# A nanobody against restriction endonuclease subunit S

The starting design is a nanobody set against restriction endonuclease subunit S from the Terrabacteria group, possibly a single domain of it.

Target sequence: MEFSIAWEQRKVYEIADRFDNLRVPVAANLRVAGETPYYGANGIQDYVDGYTHDGEYVLVAEDGASDLKNYPVNYVNGRIWVNNHAHVLQGKNNIASNRFLSYAISLANIESVLVGGGRAKLNADVMMNLNIDLPTYKEQCRVAEYFSNLDNLITLHQREF

Starting nanobody: QWQLVESGGGLVQAGGSLRLSCTASGFTSNVVFVGWYRQTAGNEREWVAWIFRNGKTIYADSVKGRFTISRDNAKNTVYLQMNSLKPEDTAVYYCATLAFDNGGLYDYWGQGTPVTVSS

Modelled complex:
Amino acid sequence: MEFSIAWEQRKVYEIADRFDNLRVPVAANLRVAGETPYYGANGIQDYVDGYTHDGEYVLVAEDGASDLKNYPVNYVNGRIWVNNHAHVLQGKNNIASNRFLSYAISLANIESVLVGGGRAKLNADVMMNLNIDLPTYKEQCRVAEYFSNLDNLITLHQREF
Amino acid sequence: QWQLVESGGGLVQAGGSLRLSCTASGFTSNVVFVGWYRQTAGNEREWVAWIFRNGKTIYADSVKGRFTISRDNAKNTVYLQMNSLKPEDTAVYYCATLAFDNGGLYDYWGQGTPVTVSS
């Protein structure tokens, strides 16, 4: 089966923006408890008062990923607090669906591009240069809807399960 | 239109190995994934493994470490290598693909190939 035809390959930087500049790390003993999910590399670590980001985003582990073959990627929509261990992406309007982008990045071969020996790191520049096979925006939404109903795929399934 | 033909099923002793093949004809593009499912009598089909456009593979927990999905694009074929087989692996194995066709997103299924693992 020839899987490499029909979809256009694009770099992440062509289709998404990065919002890492808004991240704020807070030591656990200094956090103020609340209802906002506090995200690290592997997902929610705590619930806090306040937020760093408000909107639809894709969180991609920067360092401290617990599973390099099922790389941590989180789709979020709403108020969140993000520390300095996850990259924050948002698909460009009408170019890249954030749900599709979350699945596409989680399926990328990220392990092969990590740096460091003991604590692997996905550098921002490396992440922004990942190749994504990109169908039309409408097609992206259909694929994203399909996967959102299957709960037991990829890194997202492993965190929910 | 897509056609999927499975082959390689049969009778095998527990602990043995078997390789299933799924050959596609008709279309070679717009595929999201190809995968394997299995079904025992009186039960719903159970997901086994998927291989995605980019070659990423994922497996059900019940088969991790024993089964390997792979592909040969030149032959339009996806394989399921099944090692360390158990009687619980006895089922009809189906190849399936998720693909775009005429603007819609559809599942396409093969006819199935029976596998029996004897104790």
């Amino acid at each position: 089966m020839e899987f490499s035809i029909a979809w256009e390959q694009r770099k992440v930087y062509e289709i998404a923006d990065r919002f890492d500049n808004l991240r704020v790390p807070v030591a656990a003993n200094l956090r103020v408890a609340g209802e906002t999910p506090y995200y690290g590399a592997n997902g929610i670590q705590d619930y806090v008062d306040g937020y760093t980001h408000d909107g639809e985003y894709v969180l991609v582990a920067e360092d401290g990923a617990s599973d390099l073959k099922n790389y941590p990627v989180n789709y979020v929509n709403g108020r969140i607090w993000v520390n300095n261990h996850a990259h924050v992406l948002q698909g460009k309007n009408n170019i890249a669906s954030n749900r599709f982008l979350s699945y596409a990045i989680s399926l990328a071969n990220i392990e092969s591009v990590l740096v460091g020996g003991g604590r692997a790191k996905l550098n921002a520049d490396v992440m922004m240069n990942l190749n994504i096979d990109l169908p039309t925006y409408k097609e992206q939404c259909r694929v994203a809807e399909y996967f959102s109903n299957l709960d037991n795929l990829i890194t997202l399934h492993q965190r929910e399960f | 239109q897509w056609q999927l033909v499975e082959s390689g099923g049969g009778l095998v002793q527990a602990g043995g190995s078997l390789r299933l093949s799924c050959t596609a004809s008709g279309f070679t593009s717009n595929v999201v994934f190809v995968g394997w499912y299995r079904q025992t009598a009186g039960n719903e089909r159970e997901w086994v493994a998927w291989i995605f456009r980019n070659g990423k593979t994922i497996y059900a927990d019940s088969v991790k470490g024993r089964f390997t999905i792979s592909r040969d694009n030149a032959k339009n074929t996806v394989y399921l290598q099944m090692n360390s087989l158990k009687p619980e692996d006895t089922a009809v194995y189906y190849c399936a693909t998720l693909a775009f066709d005429n603007g819609g997103l559809y599942d396409y299924w093969g006819q199935g190939t029976p596998v029996t693992v004897s104790s």

Numbering is sequential along each chain and follows no antibody scheme. The binder's CDR1 and nearby framework cover the target's N-terminal loop, including F3 and W7. CDR2 meets target L107, D133, F147 and L150, while CDR3 lies along the helix bearing target E139, R142 and Y146. All structures here are computer models, and the effects on binding are predicted from them, not measured.

## CDR3 and the target helix

Problem: What do F100V and G103E do together in CDR3?

Solution: The pair outperforms the start in silico and becomes the template. The smaller valine keeps phenylalanine's contacts with target W7, E139, R142 and V143. Glutamate only grazes target R142, losing glycine's backbone hydrogen bond. Binder N30 gains contact with target W7, while binder D107 loses its bond to target Y146. Neither replacement can be credited alone.

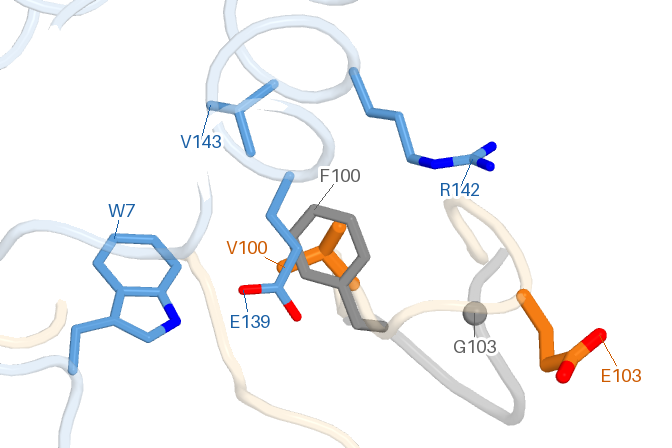
F100V and G103E beside target W7, E139, R142 and V143, with old side chains gray, new ones orange and target residues blue. Throughout, dashed lines are the polar contacts of just the one model drawn; the text counts only contacts that most of the models share.

Problem: How does L98W fare in CDR3?

Solution: It is predicted to be severely damaging. Leucine rests against target Y146, whereas the tryptophan variant cannot be placed reliably. The double ring may be too bulky beside this helix.

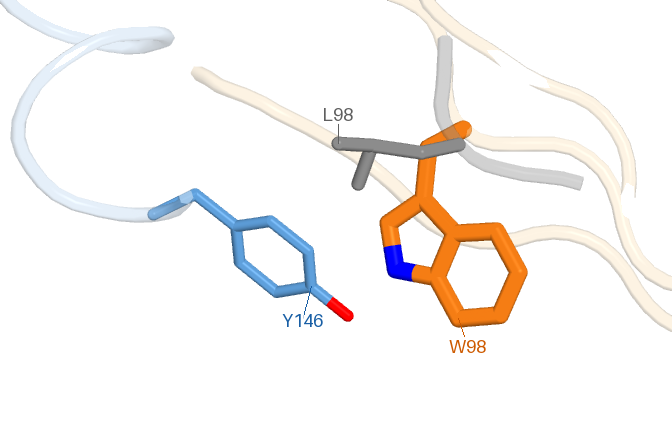
L98W beside target Y146.

## CDR2 and CDR1

Problem: What follows from I58H in CDR2?

Solution: The predicted effect is strongly negative. Isoleucine has no consistent target partner in the template, yet the histidine variant finds no dependable pose. The contacts do not explain this.

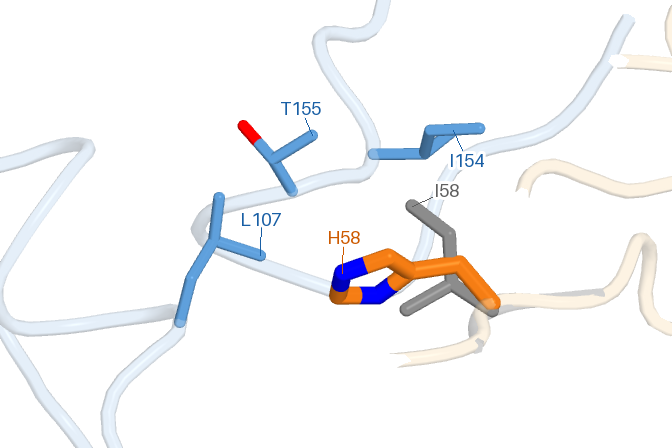
I58H, laid onto the template's pose, with target L107, I154 and T155.

Problem: How does N30I affect CDR1?

Solution: This step underperforms in silico. Either side chain touches target W7, but binder R71 loses target F3, and binder N76 loses its hydrogen bond to the target M1 backbone. The branched side chain may unsettle the neighboring framework contacts.

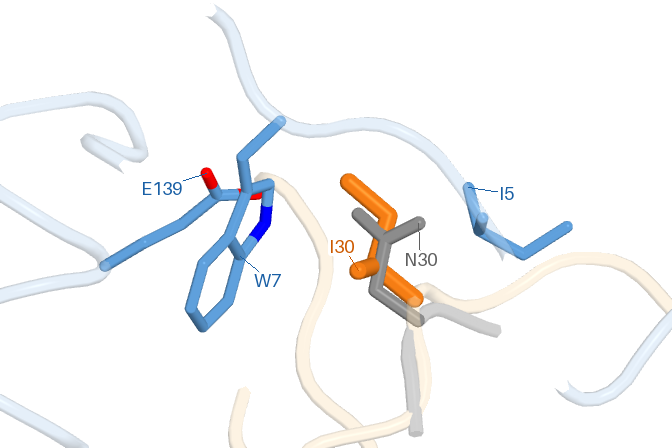
N30I near target I5, W7 and E139.

Problem: What about N30H with V34L, both in CDR1?

Solution: The modelled interface deteriorates. Histidine stays against target W7 and adds hydrogen bonds to it and to target E139. Leucine retains valine's contact with target F3, though binder V31 loses its own. Extra hydrogen bonds do not guarantee a gain, and either replacement could be responsible.

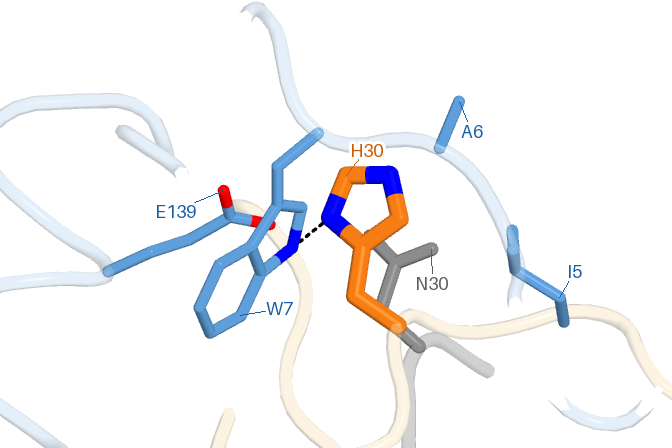
N30H with target I5, A6, W7 and E139.

Problem: What does W50I do in CDR2?

Solution: It is expected to reduce affinity sharply. Tryptophan spans target F147, L150 and I154, and with isoleucine no convincing arrangement emerges. This hydrophobic patch probably needs the broad ring to cover it.

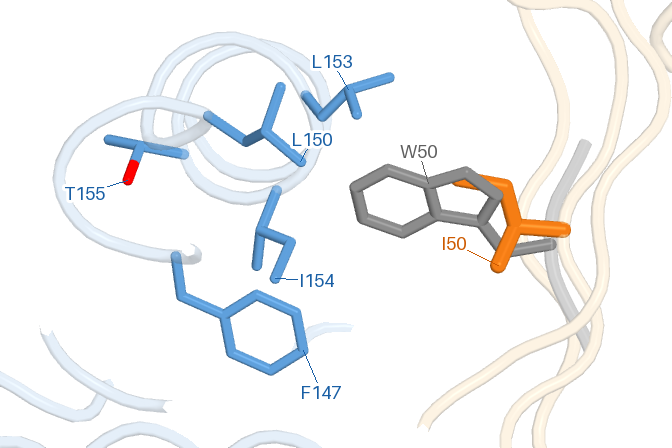
W50I facing target F147, L150, L153, I154 and T155.

Problem: How does V31I in CDR1 compare with the template?

Solution: It is predicted to be tolerated, with little change, and is not carried forward. Both side chains lean on target F3, suggesting room for an extra carbon. Binder W50 and K56 lose contact with target F147 and L107, respectively, at no evident net cost.

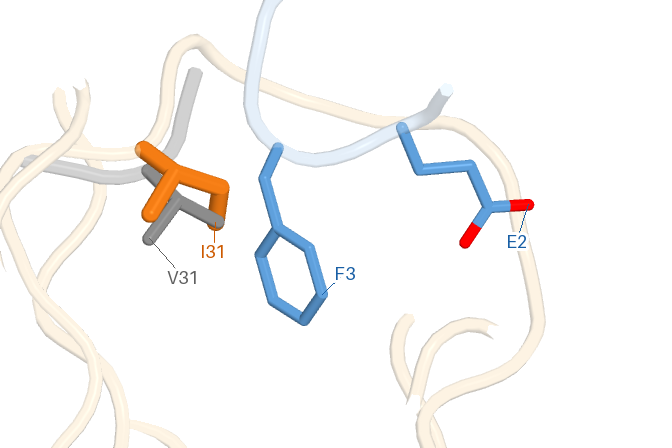
V31I beside target E2 and F3.

## Around target Y146 and L107

Problem: What is the effect of D107E in the binder's CDR3?

Solution: The modelled interface improves, and this variant becomes the template. Aspartate had no lasting partner in the previous template, whereas glutamate hydrogen-bonds to target Y146. Its extra methylene plausibly brings the same charge within easier reach of the tyrosine hydroxyl.

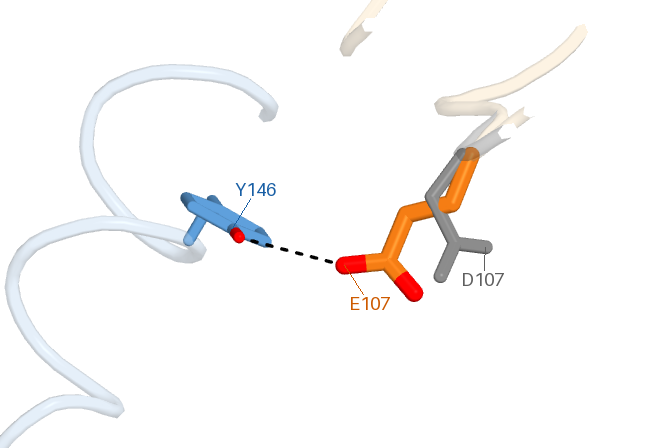
Binder D107E beside target Y146.

Problem: How does CDR2 respond to F52I?

Solution: The variant underperforms by a wide margin in silico. Phenylalanine lies against target L107 and F147, while isoleucine holds neither steadily. The shorter side chain probably cannot bridge these hydrophobic residues.

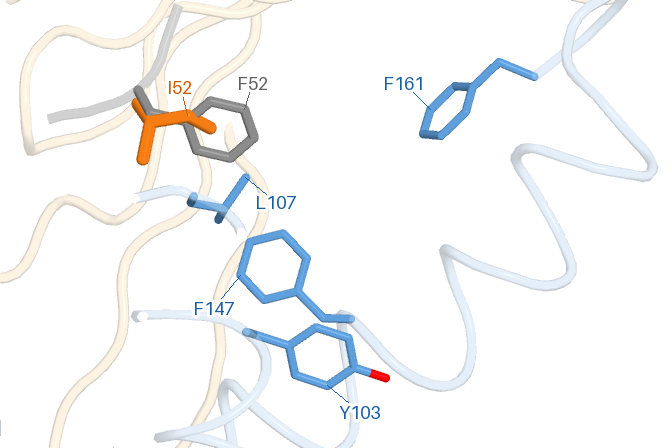
F52I among target Y103, L107, F147 and F161.

Problem: What happens with N54V, also in CDR2?

Solution: The predicted effect is neutral, and the template stays. Asparagine's hydrogen bond to the target L107 backbone gives way to nonpolar contact with that residue, which binder K56 now touches too. These changes may offset each other.

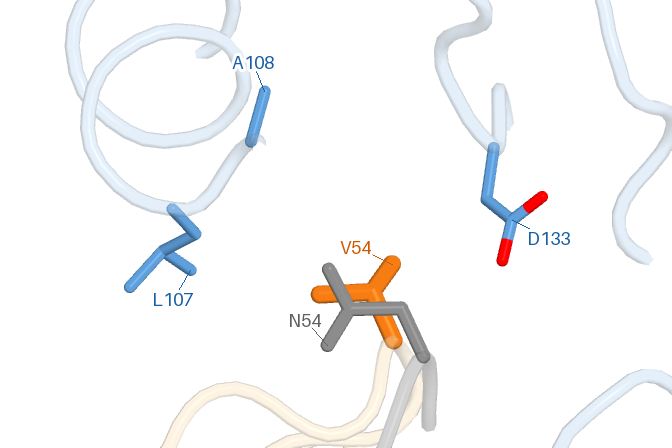
N54V near target L107, A108 and D133.

## Across the binding loops

Problem: What comes of pairing N30G in CDR1 with N54Y in CDR2?

Solution: The pair is expected to reduce affinity. Glycine gives up asparagine's packing against target W7, only brushing it and A6. Tyrosine reaches target A104, L107, I132 and D133, bonding to the backbone of D133 instead of L107. The binder shifts, and its F33 and W50 both leave target F147. That loss may outweigh the new contacts, but the replacements cannot be judged separately.

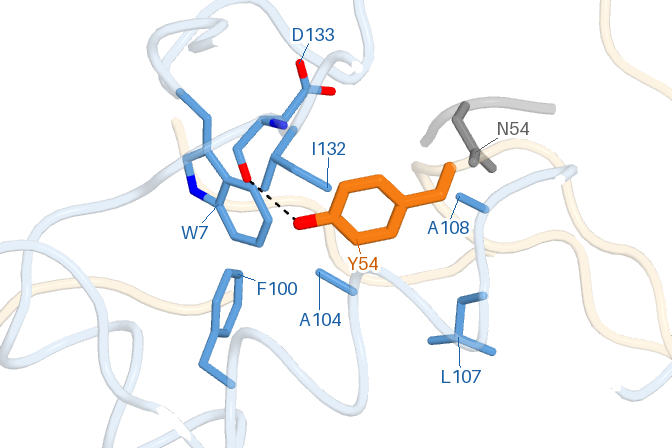
N54Y amid target residues including A104, L107, I132 and D133.

Problem: How do N30W in CDR1 and E107L in CDR3 fare together?

Solution: The predicted effect is heavily negative. No reliable pose remains. Tryptophan might crowd target W7, where asparagine sat, and leucine cannot make glutamate's hydrogen bond to target Y146. Either or both could matter.

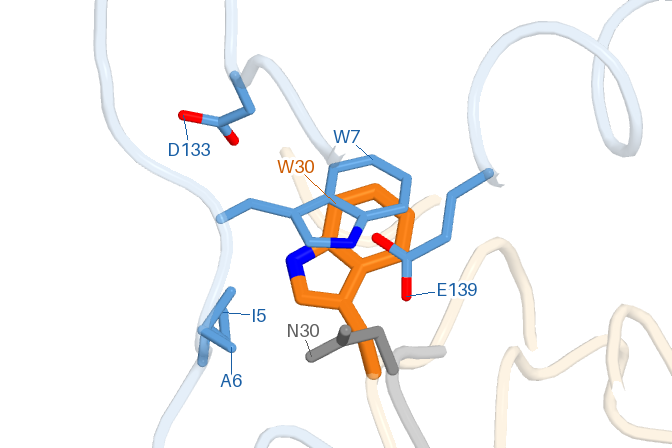
N30W, laid onto the template's pose, with target I5, A6, W7, D133 and E139.

Problem: What does I58G do in CDR2?

Solution: The modelled interface deteriorates greatly. Neither residue consistently meets the target, and binder K56 even gains contacts with target S106 and L107, so the cause is unclear. Isoleucine may support the shape of CDR2.

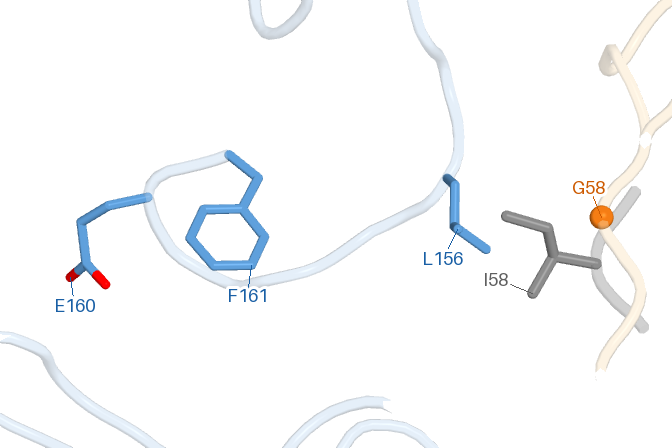
I58G with target L156, E160 and F161.

Problem: What happens when E103G returns glycine to CDR3?

Solution: This step is predicted to be advantageous and gives the new template. Glutamate merely skimmed target R142, whereas glycine's backbone hydrogen-bonds to target E139, although binder V100 loses target R142 and V143. Flexibility, or removing a negative charge near target E139, may help the loop settle.

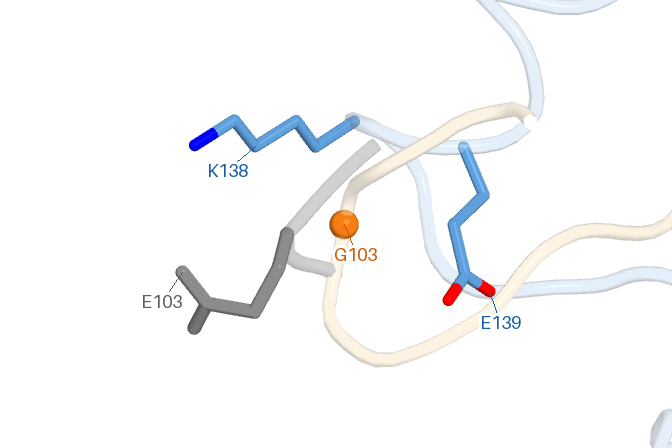
E103G, with the old binder laid onto the new pose, near target K138 and E139.

Problem: How does I58Y fare in CDR2?

Solution: It is predicted to be highly damaging. Unlike isoleucine, tyrosine reaches target L107, but binder W50 loses target F147. That loss was tolerated with V31I, so it is an incomplete explanation. Taken with histidine and glycine, the result suggests a structural role for isoleucine.

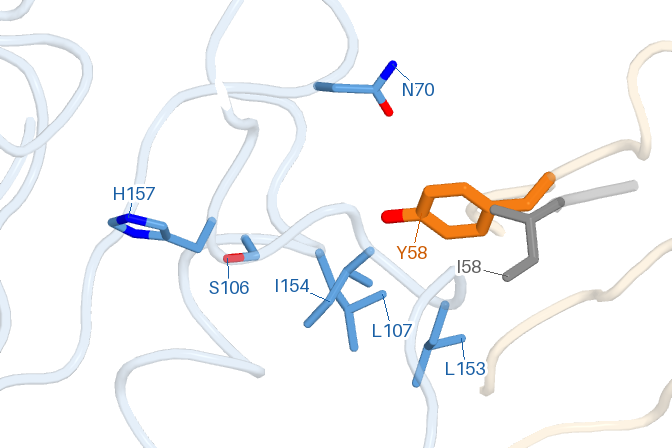
I58Y among target N70, S106, L107, L153, I154 and H157.

## The whole interface

The best design in this series carries F100V and D107E, and far outperforms the start in silico.

Its sequence: QWQLVESGGGLVQAGGSLRLSCTASGFTSNVVFVGWYRQTAGNEREWVAWIFRNGKTIYADSVKGRFTISRDNAKNTVYLQMNSLKPEDTAVYYCATLAVDNGGLYEYWGQGTPVTVSS

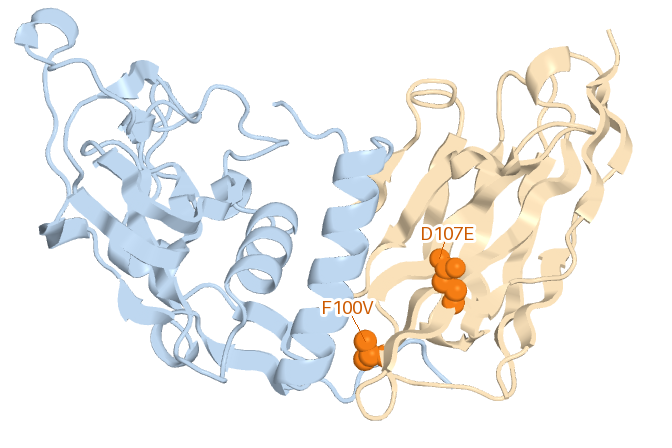
The final complex, with the target pale blue, the binder pale orange and side chains differing from the start as orange spheres.

The predictions favor aromatic side chains at binder W50 and F52, covering target L107, F147 and L150. At target Y146, they favor the moderately sized binder L98 and a hydrogen-bonding E107. Valine suffices at binder position 100, and alongside it glycine is preferred to glutamate at 103. Binder V32 and F33 add hydrophobic contacts, and R53 forms a salt bridge with target D133, though these three are untested.

Binder positions 31 and 54 tolerate isoleucine and valine, respectively. The models argue against trading the rings at 50 or 52 for isoleucine, putting tryptophan at 98, or replacing I58, despite its lack of a steady partner. They also favor keeping binder N30 against target W7, although only N30I tests that position alone.